The starting design is a 126-residue nanobody that sits against a strand and a neighbouring helix of its target, a Streptomyces anti-sigma factor antagonist. Every structure and outcome described here is a computed prediction, with no binding measured.

Target sequence: MSTYSDLRIDVREEPGRVTVADVSGPLDLHTAPFLHQQLTRTLERNPALILNLAGVSFCDSSGLNTLIRLHRRAQDAGGRLMLAAPPAHLSRMLVRTGLDTVLHRYASVGEAQAQRPAR

Starting design: QVQLVESGGGSVQAGGSLRLSCAASGNLSDFKVVGWFRQAPGKEREGVAALLTADGKTYYADSVKGRFTVSLDNAKNTVYLQMNSLKPEDTALYYCAAGRTVRASSNLPPSDYKYWGQGTQVTVSA

The two are predicted to dock like this:
């Protein structure tokens, strides 16, 4: 059991492979800055990133804003942010806000890994 | 395979100082966090200090804050634990550990760490 409002990020980096970051816990006003800080550094090393959201227990507007900012940062670095396995509550939020047309979503990490980035 | 090797343990009188070193056989880029843990006889392994390799941010257990300092020497691929004002309660087997999991909190659970050293003994006499 995680501590109170604790966000965890497990980053898997391998040469020649797309980086995968597993995120679990709440993504809110208190934790979103930490996610942004950590994944910005990850994107500096490899601008193609799969963000596994299966463990996200809660997401508010602060969390969504962070995903948008990371999307733009990946894009500006010539890469791509790929959202894998967003839970139902987050998926509904993305659709209702129209962000599903901007953010690249996949049903699983495996499906995201099967995509090839554009040149 | 990643290996972590601790050194610098020993015996010292209360109030003294020791510096522990942890040399990594793999690149520190393979780790997101390096930490120091300790285990006294009959007790659970507990987190002492941790350092995020990306930006150097540090975390400390309350019991050692102000007395212990964790640091990273990238050129030597080595993490240090400077232990000042040592107390008999600091007597323990000290472990270096590394992992890929980072947390928003300052919590130092051993389950976040995948690779462990063999430990170095620190004994502080009254």
């Amino acid at each position: 059991m995680s501590t109170y409002s604790d966000l965890r990020i497990d980053v898997r980096e391998e040469p020649g492979r797309v980086t995968v970051a597993d995120v679990s816990g709440p993504l809110d006003l208190h934790t979103a800055p930490f996610l942004h800080q950590q994944l910005t550094r990850t994107l500096e090393r490899n601008p193609a990133l799969i963000l596994n959201l299966a463990g996200v227990s809660f997401c508010d507007s602060s969390g969504l804003n962070t995903l948008i900012r990371l999307h733009r940062r990946a894009q500006d670095a010539g890469g791509r942010l790929m959202l894998a396995a967003p839970p139902a509550h987050l998926s509904r939020m993305l659709v209702r806000t129209g962000l599903d047309t901007v953010l690249h979503r996949y049903a699983s990490v495996g499906e995201a890994q099967a995509q090839r980035p554009a040149r | 395979q990643v290996q972590l090797v601790e050194s610098g343990g020993g015996s010292v009188q209360a109030g003294g100082s020791l510096r522990l070193s942890c040399a990594a056989s793999g690149n520190l880029s393979d780790f997101k966090v390096v930490g120091w843990f300790r285990q006294a006889p009959g007790k659970e392994r507990e987190g002492v200090a941790a350092l995020l390799t990306a930006d150097g941010k540090t975390y400390y257990a309350d019991s050692v804050k102000g007395r212990f300092t964790v640091s990273l020497d990238n050129a030597k691929n080595t993490v240090y634990l400077q232990m000042n004002s040592l107390k008999p309660e600091d007597t323990a087997l000290y472990y270096c550990a590394a992992g890929r999991t980072v947390r928003a909190s300052s919590n130092l659970p051993p389950s976040d760490y995948k690779y462990w050293g063999q430990g170095t003994q620190v004994t502080v006499s009254a």

The binder's CDR3 loop runs alongside the target strand, pairing backbone to backbone with target L7, I9 and V11, while binder V102 and A104 rest against target F34 in the helix. CDR2 reaches the same helix, and CDR1 lies near target E13 and R45. Each mutant is made from, and compared with, the best design so far, called the baseline.

## Mutant 1: T101D

Binder T101, in CDR3, lies against target R8. With aspartate in its place, predicted affinity decreases sharply, and no reliable bound arrangement emerges. Threonine's branched side chain favors an extended backbone, so its loss may unsettle the strand pairing.

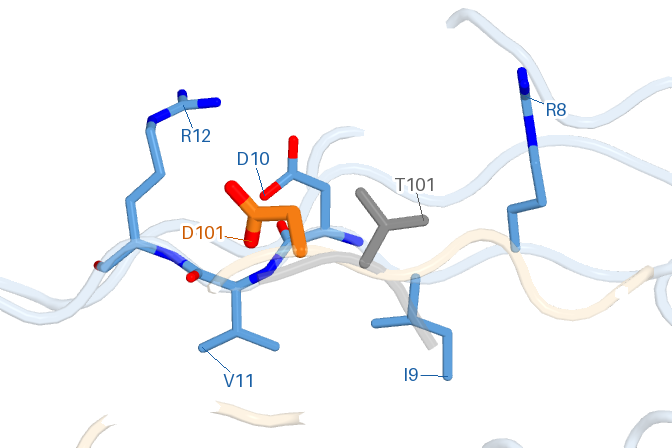
T101D laid onto the baseline pose, with the old side chain gray, the new one orange and target R8 through R12 blue. Here and below, any dashes link polar atoms that lie close in one sampled model; a bond that most other predictions lack is treated as absent in the text.

## Mutant 2: L52I/D55E/R100I

Binder L52 grazes target Q38, and D55 hydrogen-bonds to target Q37. Binder R100 forms a salt bridge with target D10 and leans on V11 and R12. The mutant is a poorer predicted binder.

I52 has no stable contact, and I100 keeps only the backbone bond to target V11. E55 gains a salt bridge to target R41, and binder T101 a hydrogen bond to target D10. These gains apparently fail to offset the losses, though no single mutation can be blamed.

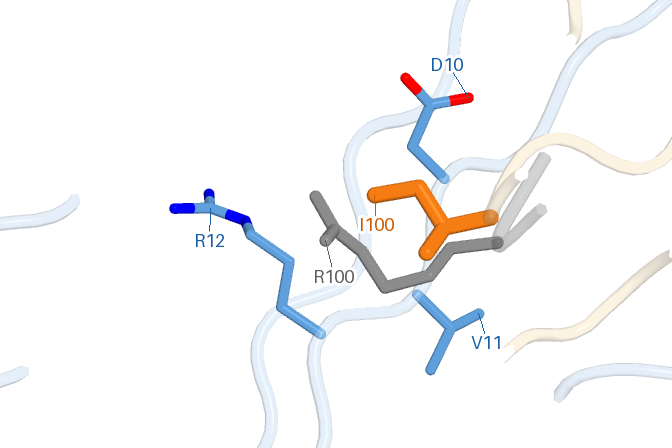
R100I beside target D10, V11 and R12.

## Mutant 3: K32Y/T101Q/R103H

Binder K32 touches target V11 and pairs with E13, close to the target's similarly charged R45. Binder T101 and R103 both contact target R8, and R103 also forms a salt bridge with target D6. Predicted binding is much weaker, and the nanobody's placement becomes uncertain. Losing T101 is a plausible cause, given mutant 1, but the effects cannot be separated.

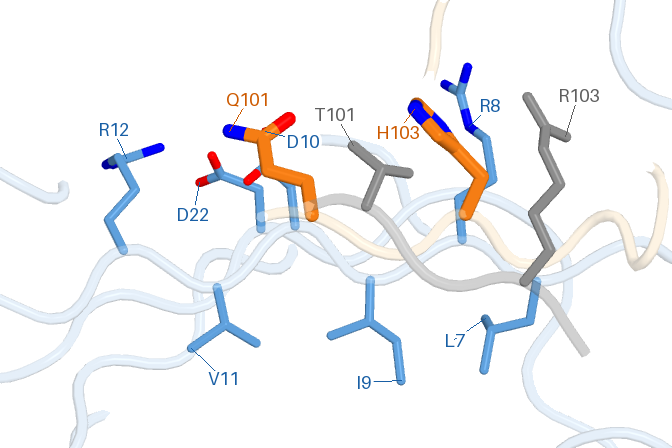
R103H and T101Q on the baseline pose, with target L7 through R12 and D22.

## Mutant 4: K32F/R100E

This pair replaces two positive binder residues that form salt bridges, K32 with target E13 and R100 with target D10. The predicted effect is strongly negative, leaving no dependable model of the complex. Removing both bridges while bringing a carboxylate toward this acidic stretch may be the cause.

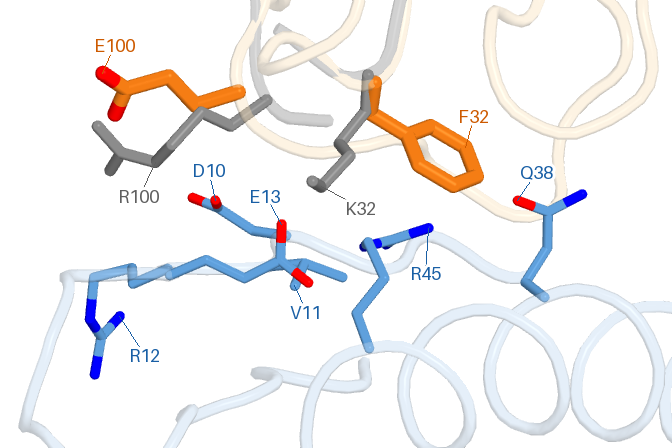
K32F and R100E on the baseline pose, near target D10, V11, E13 and R45.

## Mutant 5: A54M/D55Y

In CDR2, A54 only brushes target R41 and R45, while D55 bonds to target Q37. The larger side chains are predicted to be tolerated, with no clear gain, and the baseline stays.

M54 lies against target R45, and Y55 spreads over target Q37, Q38 and R41, hydrogen-bonding to Q38. Binder R100, however, loses its backbone bond to target V11. Added contact on the helix may be balanced by poorer pairing with the strand.

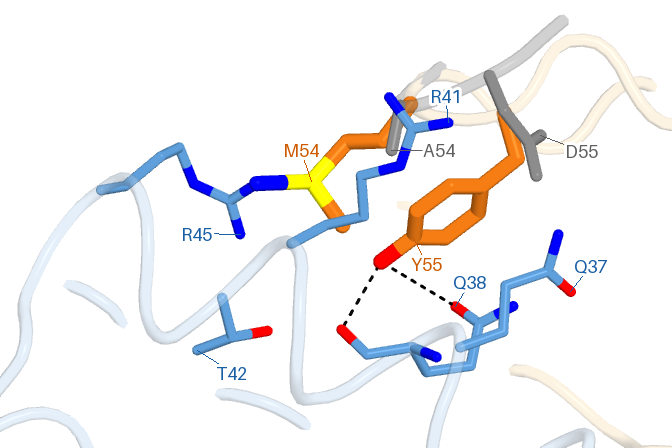
D55Y and A54M with target Q37, Q38, R41, T42 and R45.

## Mutant 6: R103K

Binder R103 forms a salt bridge with target D6 but also presses against the positive target R8. With lysine here, predicted affinity increases, and this mutant becomes the baseline.

K103 stays against R8 without the salt bridge, and binder D55 loses its bond to target Q37. These contacts do not explain the improvement.

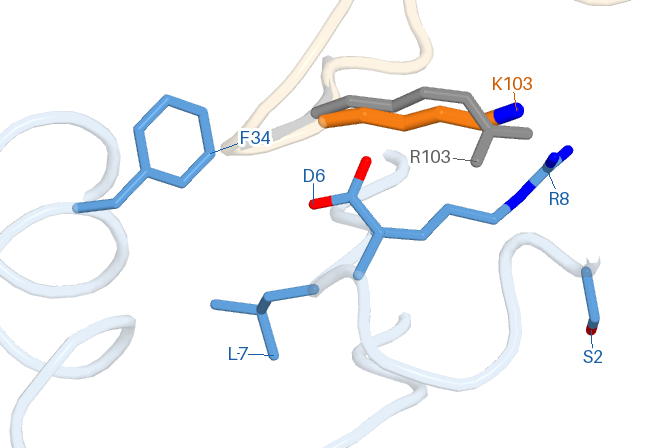
R103K with target S2, D6, L7, R8 and F34.

## Mutant 7: T101N

Binder T101, still resting on target R8, becomes asparagine. The mutation is predicted to be severely damaging, and no convincing binding mode remains. Because a neutral replacement fares as badly as aspartate, charge alone is an unlikely explanation. Both lack threonine's branching next to the backbone, which points to shape.

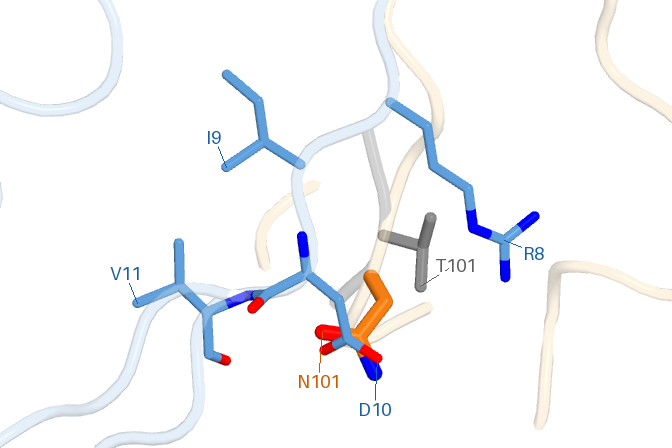
T101N on the baseline pose, alongside target R8 through V11.

## Mutant 8: S105D

Binder S105 holds target D6 through backbone and side-chain hydrogen bonds. Aspartate makes a far poorer predicted binder, with no well-defined position on the target. The site probably suits a small hydrogen-bond donor, whereas a carboxylate cannot donate and would repel D6.

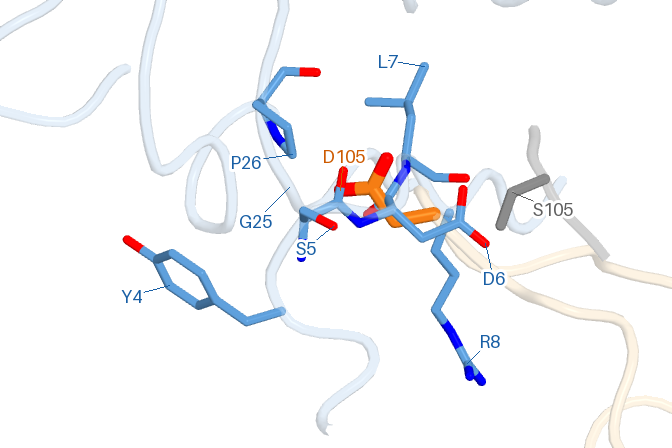
S105D on the baseline pose, near target Y4 through R8, G25 and P26.

## Mutant 9: K32Q/A54P/S106I

Binder K32 contacts target V11 and E13, and S106 skims target D6. In this baseline, binder A54 rests on target Q38 and R41, with a backbone hydrogen bond to the latter. Predicted affinity decreases greatly, and the complex cannot be modelled with confidence. Proline may distort the CDR2 backbone, although either accompanying mutation could contribute.

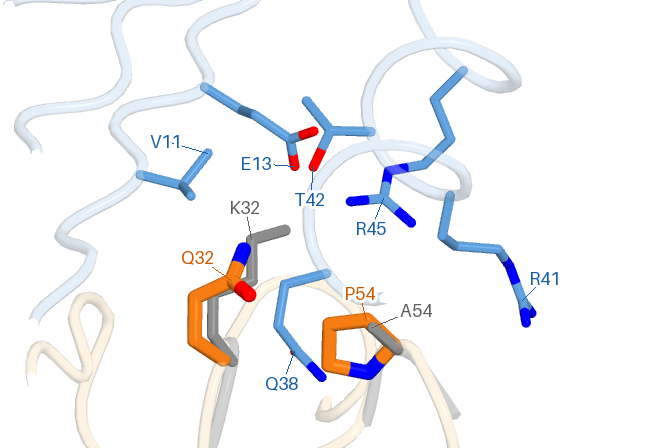
K32Q and A54P on the baseline pose, with target V11, E13, Q38 and R41.

## Mutant 10: K32F/T101G/A104M

Binder K32 meets target V11 and E13, and T101 meets target R8. Binder A104 tucks against target F34 while its backbone bonds to target D6 and L7. The combination is predicted to be highly damaging, with no trustworthy arrangement to inspect. Glycine may loosen the paired strand, and methionine may crowd the space beside F34.

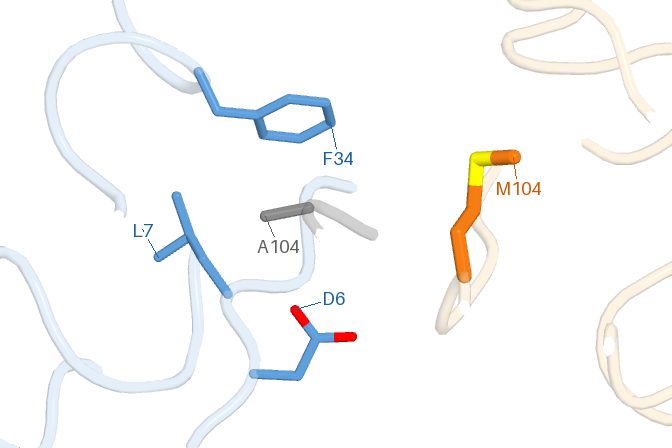
A104M on the baseline pose, beside target D6, L7 and F34.

## Mutant 11: Y59F/R100S/S105Y

Binder Y59 lightly touches target F34, R100 engages target D10, V11 and R12, and S105 bonds to target D6. Predicted binding is far weaker, and the bound geometry is unresolved. As in mutant 8, losing the small serine beside D6 may matter, though here it is not the only change.

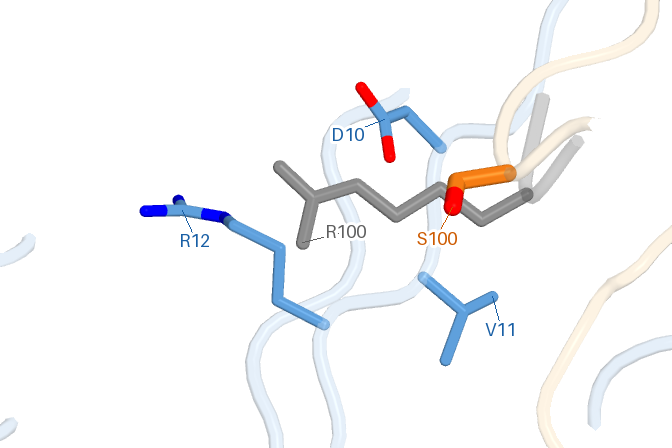
R100S on the baseline pose, with target D10, V11 and R12.

## Mutant 12: S29E/K32F

Both mutations fall in CDR1, where S29 makes marginal contact with target E13, and K32 sits on target V11, paired with E13 and near R45. The predicted effect is positive, and both join R103K in the baseline.

F32 keeps the contact with V11, while E29 makes backbone hydrogen bonds with target R41 and R45. Binder D30 gains a salt bridge to R45, and binder R100 leaves target D10 and R12 to pair with E13. A more negative CDR1 plausibly suits the helix's arginines. Neither mutation is isolated, but K32F is evidently acceptable in this company, despite mutants 4 and 10.

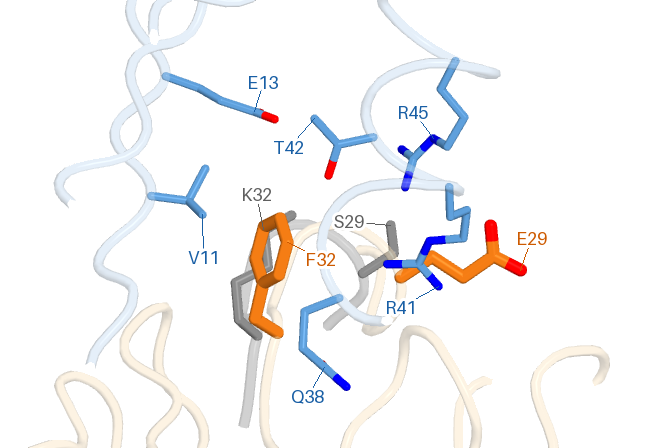
K32F and S29E with target V11, E13, R41 and R45.

## Mutant 13: R100N/K103R/S106N

Binder R100 now pairs with target E13 and bonds to the backbone of target V11. K103 contacts target D6 and R8, and S106 just reaches D6. Together the mutations are predicted to be advantageous, and all are carried forward, returning position 103 to arginine.

N100 keeps the backbone bond and nestles against V11, R103 recovers its salt bridge to D6, and N106 makes no lasting contact. Binder E29 adds a salt bridge to target R45, and binder F31 a backbone bond to target R41, while binder D112 loses a salt bridge to target R8. The gain may partly reflect better seating of CDR1, but it cannot be assigned to one mutation.

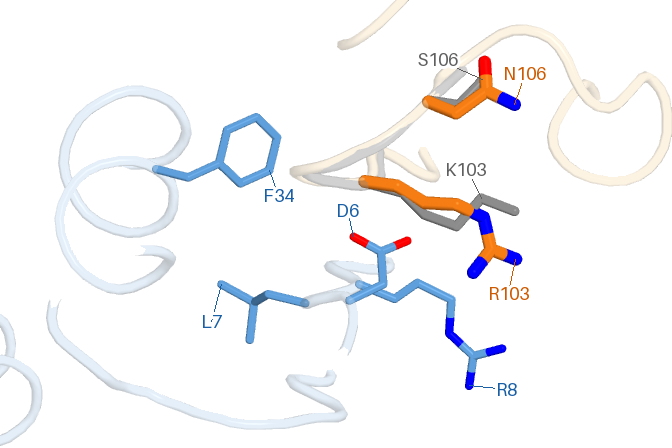
K103R and S106N with target D6, L7, R8 and F34.

## Mutant 14: E29D/A54E/R103L

Binder E29 engages target R41 and R45, A54 rests on target Q38, and R103 spans target D6 and R8. This mutant is a much poorer predicted binder and cannot be placed reliably. Shorter reach at 29, added bulk and charge at 54, and the loss of a polar partner for D6 are all possible causes.

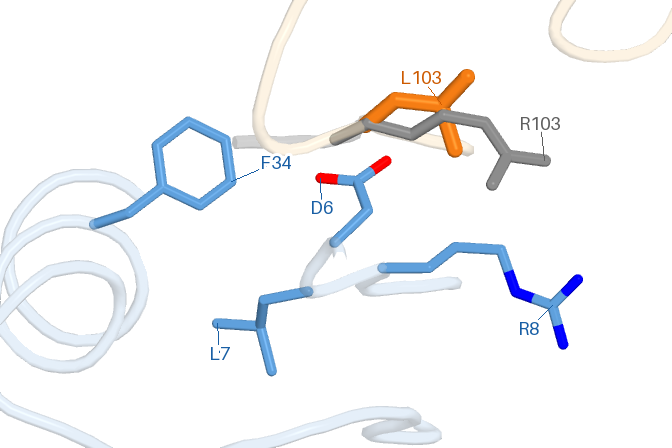
R103L on the baseline pose, near target D6, L7, R8 and F34.

## Mutant 15: R103H

Histidine replaces binder R103, which pairs with target D6 and lies against target R8. Predicted affinity is essentially unchanged, so the baseline is kept.

H103 touches both residues and hydrogen-bonds to D6, while binder E29 gains a salt bridge to target R41. A salt bridge at 103 thus appears dispensable when another polar side chain covers the site.

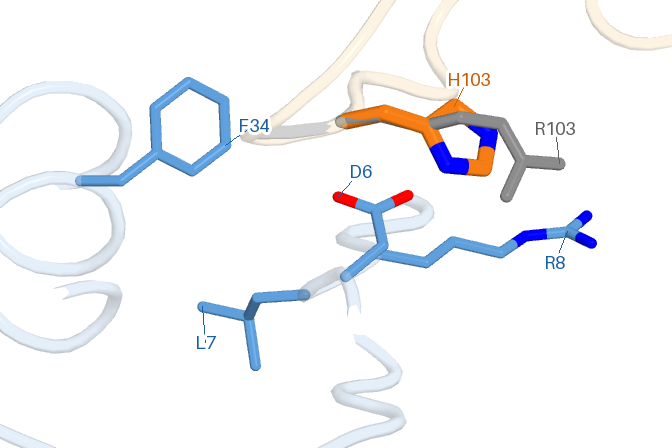
R103H beside target D6, L7, R8 and F34.

## The final design and what the target favors

The best design is mutant 13, a far better predicted binder than the start, with a confidently modelled interface. Its net mutations are S29E/K32F/R100N/S106N.

Final design: QVQLVESGGGSVQAGGSLRLSCAASGNLEDFFVVGWFRQAPGKEREGVAALLTADGKTYYADSVKGRFTVSLDNAKNTVYLQMNSLKPEDTALYYCAAGNTVRASNNLPPSDYKYWGQGTQVTVSA

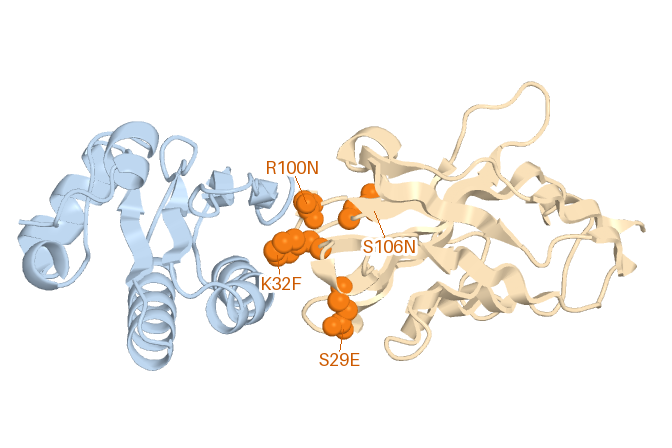
The final complex, with the target pale blue, the binder pale orange and side chains that differ from the start as orange spheres.

The predictions favor a CDR3 whose positions 100, 102 and 104 pair with the backbone of target V11, I9 and L7, with compact, nonpolar V102 and A104 against target F34. The clearest side-chain preferences are threonine at 101, which in the final model touches target R8 and bonds to D10, and serine at 105, bonded to target D6. Position 103 accepts arginine, lysine or histidine, depending on context, and asparagine can serve at 100.

On the helix, the predictions favor acidic binder residues at 29 and 30 facing target R45, together with phenylalanine at 32 against the strand's V11. Binder positions 52 to 55 add contacts with target F34, Q38 and R41, but enlarging 54 and 55 brings no predicted gain. The changes most clearly to avoid are replacing T101 and putting an acid at 105. Proline or glutamate at 54, glutamate at 100, leucine at 103 and bulk at 104 or 105 are also suspect, although each appears only in combination with other mutations.